Engineer: One glutamine, in a loop of the target, touches three aromatic side chains of the starting nanobody. The target is a GNAT family N-acetyltransferase from Acetobacterium, possibly just one domain of it.

Target sequence: MGDIMETIHEGKNKFYIGADEDDPIAQVNFSLENENKIVIEHVYVSRELREQGIGKILVEKMVDYAREEHKKITSRCSYADEILTKNKEYADIYEQQ

Starting nanobody: QVQLVESGGGLVQAGDSLRLSCAASGLTSSILLMGWFRQAPGREREFVASITWGGPGTYGTDSVKGRFAISRDNAKNTMYLQMNSLKPEDTAVYYCAALDTYSKRKTYNYWGQGTQVTVSS

What surrounds that glutamine?

Analyst: Everything I say about structure and binding comes from computation, not measurement. The glutamine is Q52, met by the binder's F47, Y59 and Y108. Nearby, the target's I4, I17, L49, I54 and I57 offer a hydrophobic surface to the three CDR loops, while its D23 forms a salt bridge with binder K106.

Engineer: How does a design with S50Y and G55W, both in CDR2, compare with the start?

Analyst: It falls short in predicted affinity. S50 only grazes target Q52, and G55 target I4. With two bulky rings there, no reliable pose emerges, so crowding is only a guess.

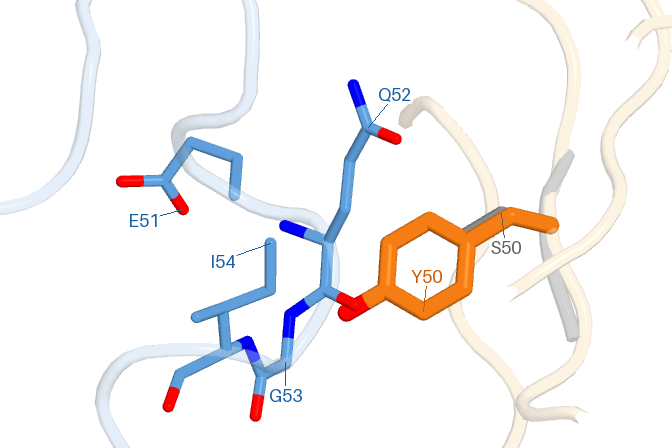
S50Y (old side chain gray, new orange) is laid onto the earlier pose beside target E51, Q52, G53 and I54 (blue). The close-ups each come from a single predicted structure, whose polar contacts are dashed; the text follows the consensus of the predictions, so the two can differ.

Engineer: Might L33F in CDR1, with S103R in CDR3, bind more poorly?

Analyst: Yes, poorer binding is expected. F33 keeps the leucine's contact with target I54 and adds I57, but R103 finds no steady partner where serine brushed I25. Binder L32, T101 and Y102 each lose a contact, so the ring may displace its neighbors.

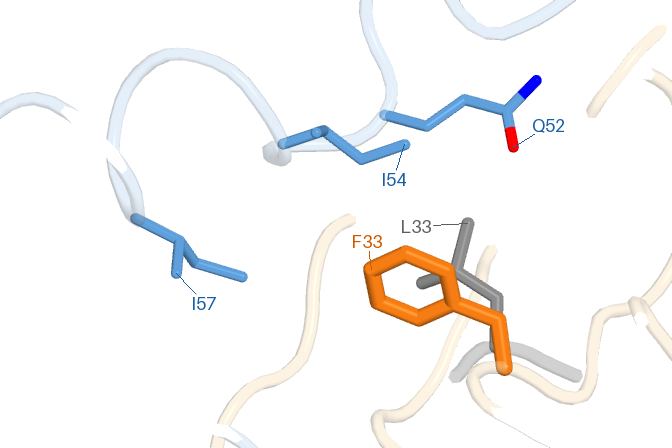
L33F is shown with target Q52, I54 and I57.

Engineer: After T52P and G54R in CDR2, how well does it bind?

Analyst: Better than before, by the prediction, so this becomes the working design. P52 retains target I4 but drops I57. R54 trades glycine's backbone hydrogen bond with I4 for packing against target G2 and D3, and binder Y59 gains hydrogen bonds to E51. Proline may stiffen the loop, and arginine may suit the acidic surroundings, but their effects can't be separated.

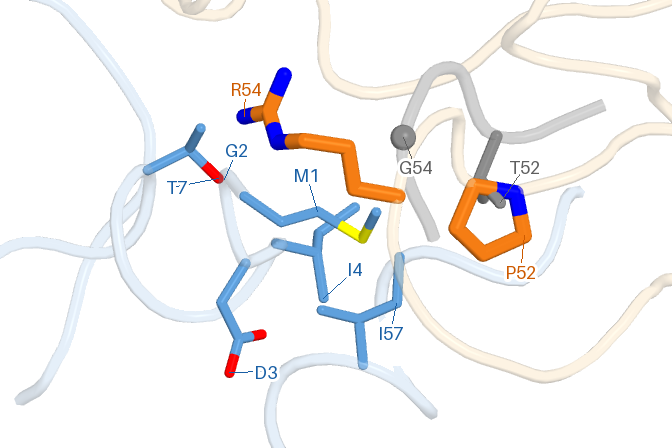
G54R and T52P are shown with target G2, D3, I4 and I57.

Engineer: Where do P52V and, in CDR3, Y108L stand against that?

Analyst: They match it closely in modelled affinity, and neither is kept. V52 reaches target I57 as well as I4. L108 holds L49 but gives up tyrosine's packing and hydrogen bond with Q52. Framework F37 and F47 pick up target Q52 and E51, perhaps offsetting the losses.

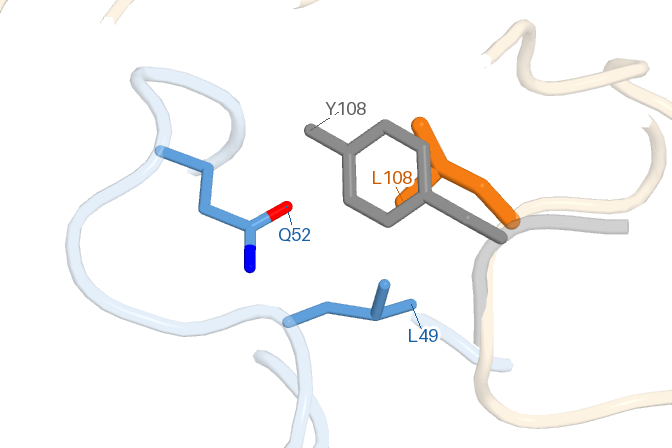
Y108L is shown with target L49 and Q52.

Engineer: Would D100W and K106N, both in CDR3, weaken binding?

Analyst: Yes, much poorer binding is expected. N106 hydrogen-bonds to target S46 and touches E48, but being neutral it cannot replace lysine's salt bridge to D23. W100 gains no lasting contact where aspartate skimmed target I25, and binder Y102 leaves G18 and A19. The lost charge pair is one plausible cause.

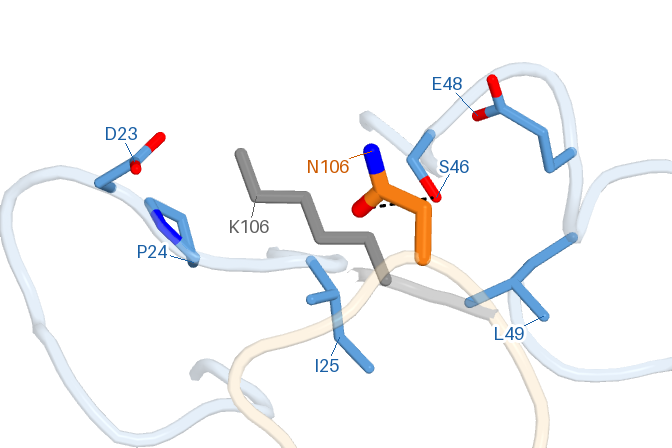
K106N is shown with target D23, S46 and E48.

Engineer: How does it fare after Y59T in CDR2 and D100G?

Analyst: Less well, the model suggests. Y59 lies across target E51, Q52 and G53 and hydrogen-bonds to E51, whereas the short threonine reaches only Q52. G100 makes no steady contact and may loosen CDR3.

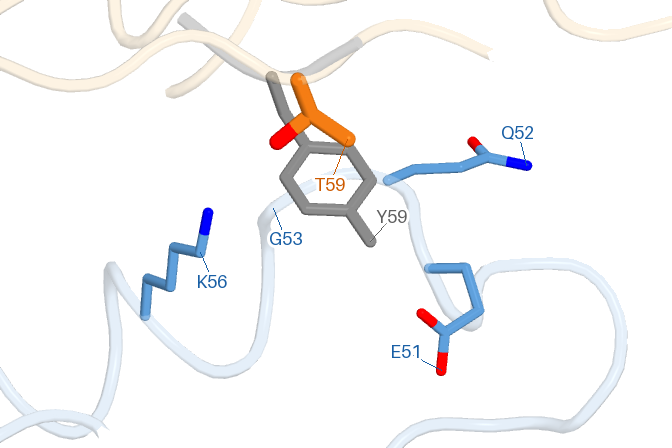
Y59T is shown with target E51, Q52, G53 and K56.

Engineer: How does L32A in CDR1, with R54L, compare?

Analyst: Its predicted affinity is lower. L32 spans target I4, I17 and I54, while alanine touches only T7. L54 sits against target D3 and E6, a greasy side chain among acids. Either change could be costly.

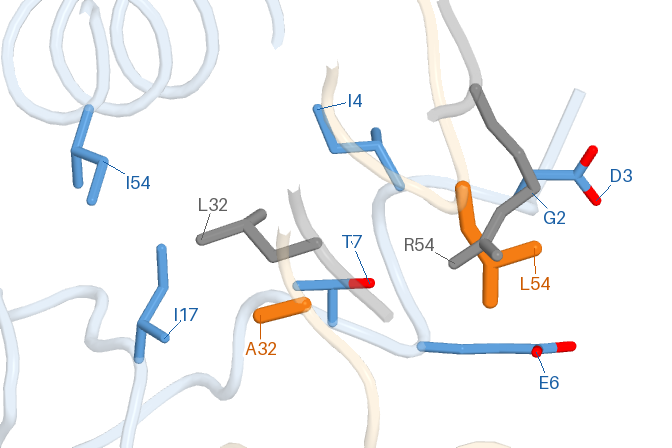
R54L and L32A are shown with target D3, I4, E6, T7, I17 and I54.

Engineer: Might L32E with Y59F bind more poorly?

Analyst: No, it is predicted to bind better, and it becomes the working design. The pose shifts. E32 keeps only I17 of the three isoleucines, but its backbone hydrogen-bonds to target T7, as does that of binder W53. F59, lacking the hydroxyl, loses the bonds to E51 and rests on target Q52, G53 and K56. The gain may come from the new seating as a whole.

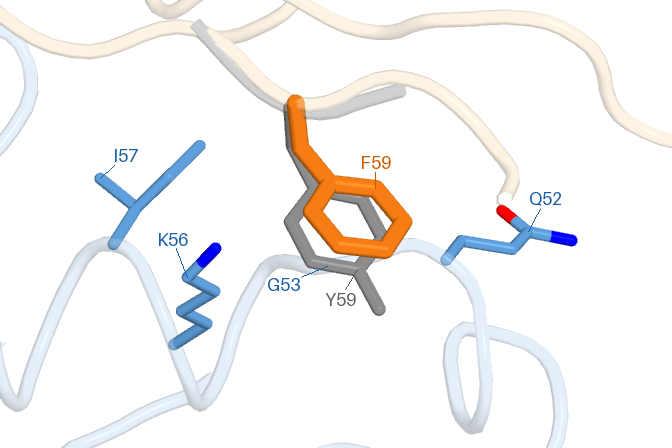
Y59F is shown with target Q52, G53, K56 and I57, the old binder laid onto the new pose.

Engineer: After L33F and, in CDR3, R105L, how well does it bind?

Analyst: Probably far less well, with no dependable pose predicted. Beforehand, L33 sits on target I54 and R105 hardly reaches E48. Both designs carrying F33 lose ground, hinting at limited room, though each has a second swap.

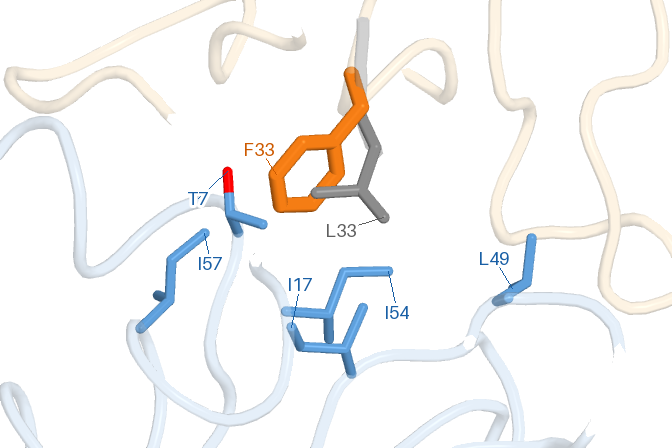
L33F is shown with target I17, L49, I54 and I57.

Engineer: How do R54K and F59W measure up?

Analyst: They fall far short in predicted affinity. K54 preserves arginine's backbone bonds to target T7 and its contact with E6, losing M5. W59 stays on target Q52 and G53 but loses K56, and binder Y102 leaves A19. Such modest changes don't explain so large a drop.

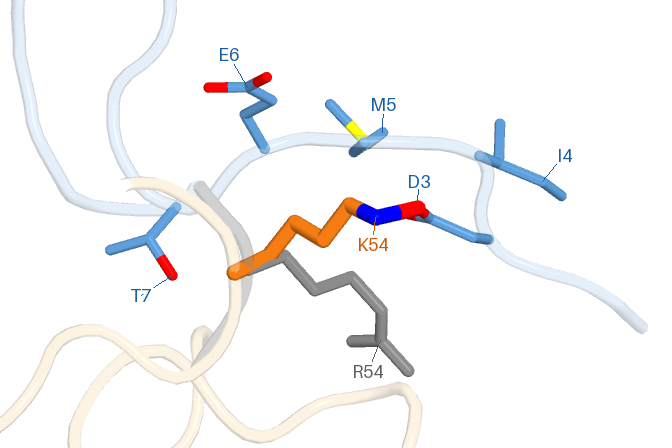
R54K is shown with target M5, E6 and T7.

Engineer: Should R54W, with L99K in CDR3, bind more poorly?

Analyst: Yes, far poorer binding is expected, and the model settles on no pose. L99 had rested on target I25 and L49, where a lysine would put charge against hydrocarbon. Tryptophan also removes the positive charge beside target E6.

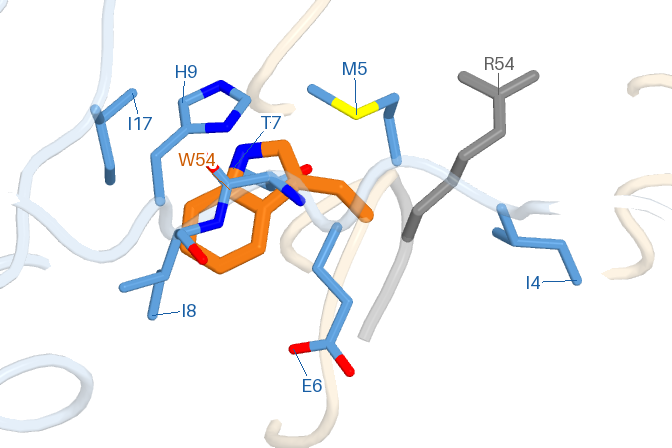
R54W is laid onto the earlier pose beside target M5, E6 and T7.

Engineer: And how does it bind after L33N and L99F?

Analyst: Probably much less well, again without a trustworthy predicted pose. These leucines cover target I54, I25 and L49. Asparagine is polar and phenylalanine is broad and rigid, so either might spoil a close hydrophobic fit.

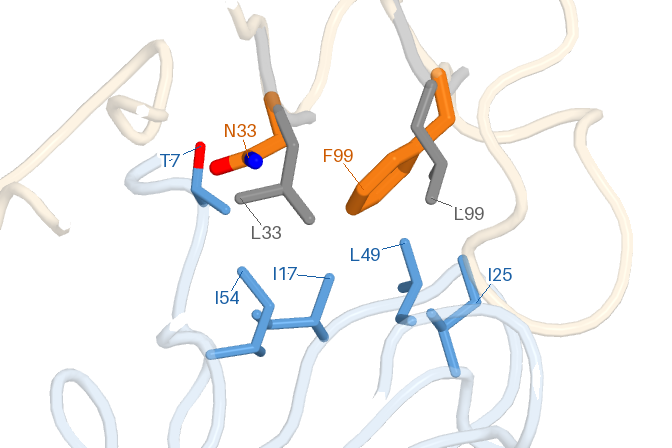
L99F and L33N are laid onto the earlier pose beside target I25, L49 and I54.

Engineer: How do E32L and Y108W compare with the working design?

Analyst: They outperform it in predicted affinity, and both are carried forward. The pose shifts again. L32 gives up the backbone bond to target T7 but adds I4 to I17. W108 exchanges packing on L49 for a hydrogen bond to Q52, which its indole NH can donate. Binder P52 returns to target I4, and Y102 gains a hydrogen bond to H9. Any of these could contribute.

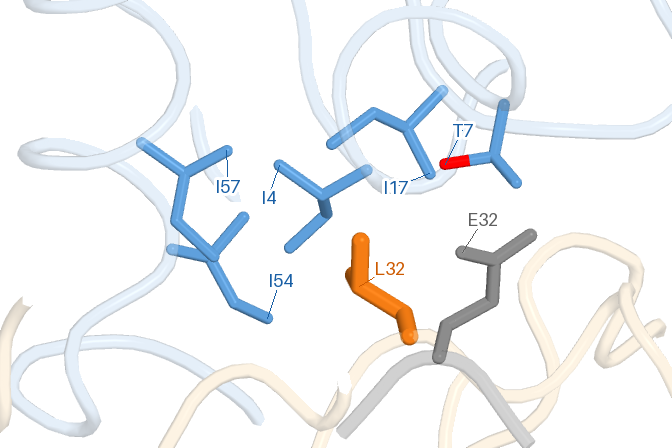
E32L is shown with target I4, T7 and I17, the old binder laid onto the new pose.

Engineer: Might G55D with D100G weaken binding?

Analyst: Yes, a large loss is expected. Neither position holds the target steadily, before or after. Yet binder P52 loses I4, L99 loses L49, and Y102 loses its bond to H9. The effect looks indirect, perhaps because removing or adding glycine changes the shapes a loop prefers.

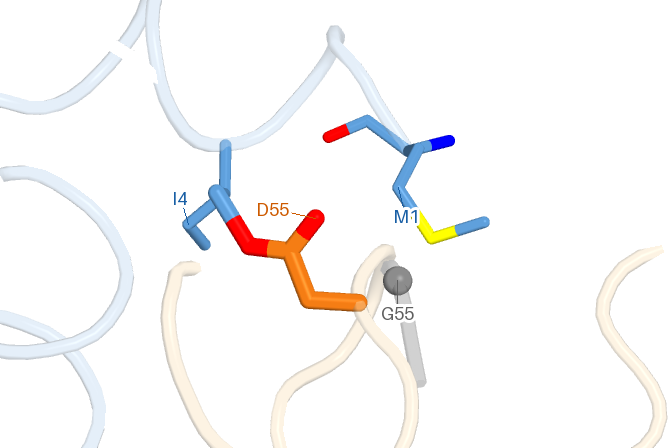
G55D is shown with target M1 and I4.

Engineer: After T101V in CDR3 and W108Y, how well does it bind?

Analyst: Less well, according to the prediction. V101 touches target I17 just as threonine does. Y108 keeps the hydrogen bond to Q52 and adds packing on it and L49, but binder Y102 loses its bond to H9. That loss may matter, and more contact at 108 doesn't assure a better design.

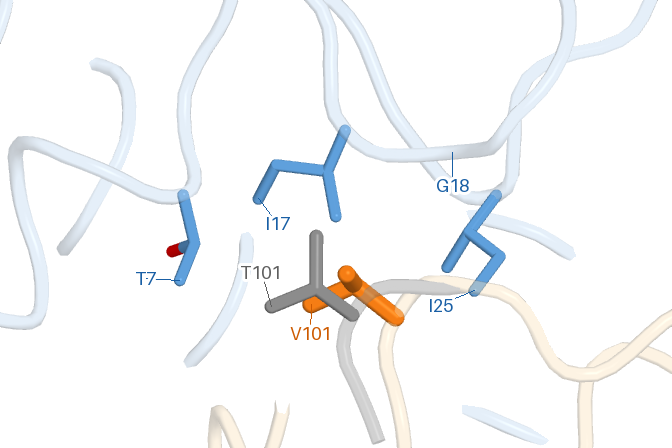
T101V is shown with target T7, I17, G18 and I25.

Engineer: Where does G55R with L99M stand?

Analyst: Far below the working design in modelled affinity, with no credible pose. G55 has no regular partner, while L99 lies on target L49 and I54. Methionine is hydrophobic too, so either leucine's branched shape matters or the loop needs its glycine, or both.

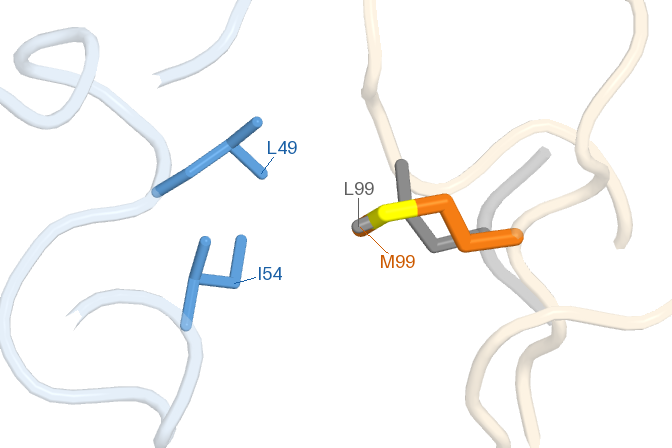
L99M is laid onto the earlier pose beside target L49 and I54.

Engineer: Which design is best overall?

Analyst: The one from E32L and Y108W. It differs from the start by T52P, G54R, Y59F and Y108W, has a confidently modelled interface, and is predicted to bind far better.

Final sequence: QVQLVESGGGLVQAGDSLRLSCAASGLTSSILLMGWFRQAPGREREFVASIPWRGPGTFGTDSVKGRFAISRDNAKNTMYLQMNSLKPEDTAVYYCAALDTYSKRKTWNYWGQGTQVTVSS

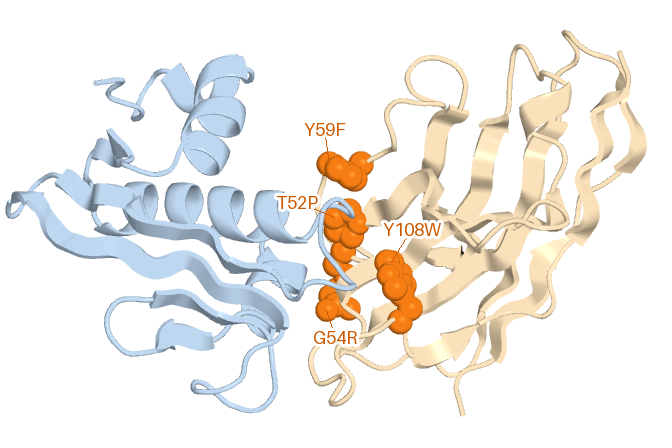
The whole final complex is shown with the target pale blue, the binder pale orange, and side chains differing from the start as orange spheres.

Engineer: What does this target want from a binder?

Analyst: The swaps all come in pairs, so single-position preferences are inferences. The predictions favor compact hydrophobic side chains over the target's hydrophobic patch: binder L32 on I4 and I17, L33 on I54 and I57, P52 on I4 and I57, and L99 on L49 and I54. Position 32 is somewhat adaptable, accepting glutamate in a shifted pose.

Around target Q52 they favor aromatics: F47, a six-membered ring at 59, and W108 donating a hydrogen bond. At the edges they favor binder R54 beside target D3, K106 paired with D23, and Y102 bonded to H9.

They argue against replacing L33 or L99, against threonine or tryptophan at 59, and against exchanging R54 for leucine, lysine or tryptophan. They also favor leaving binder G55 and D100 alone: those residues scarcely meet the target, yet every design altering either is predicted to bind less well.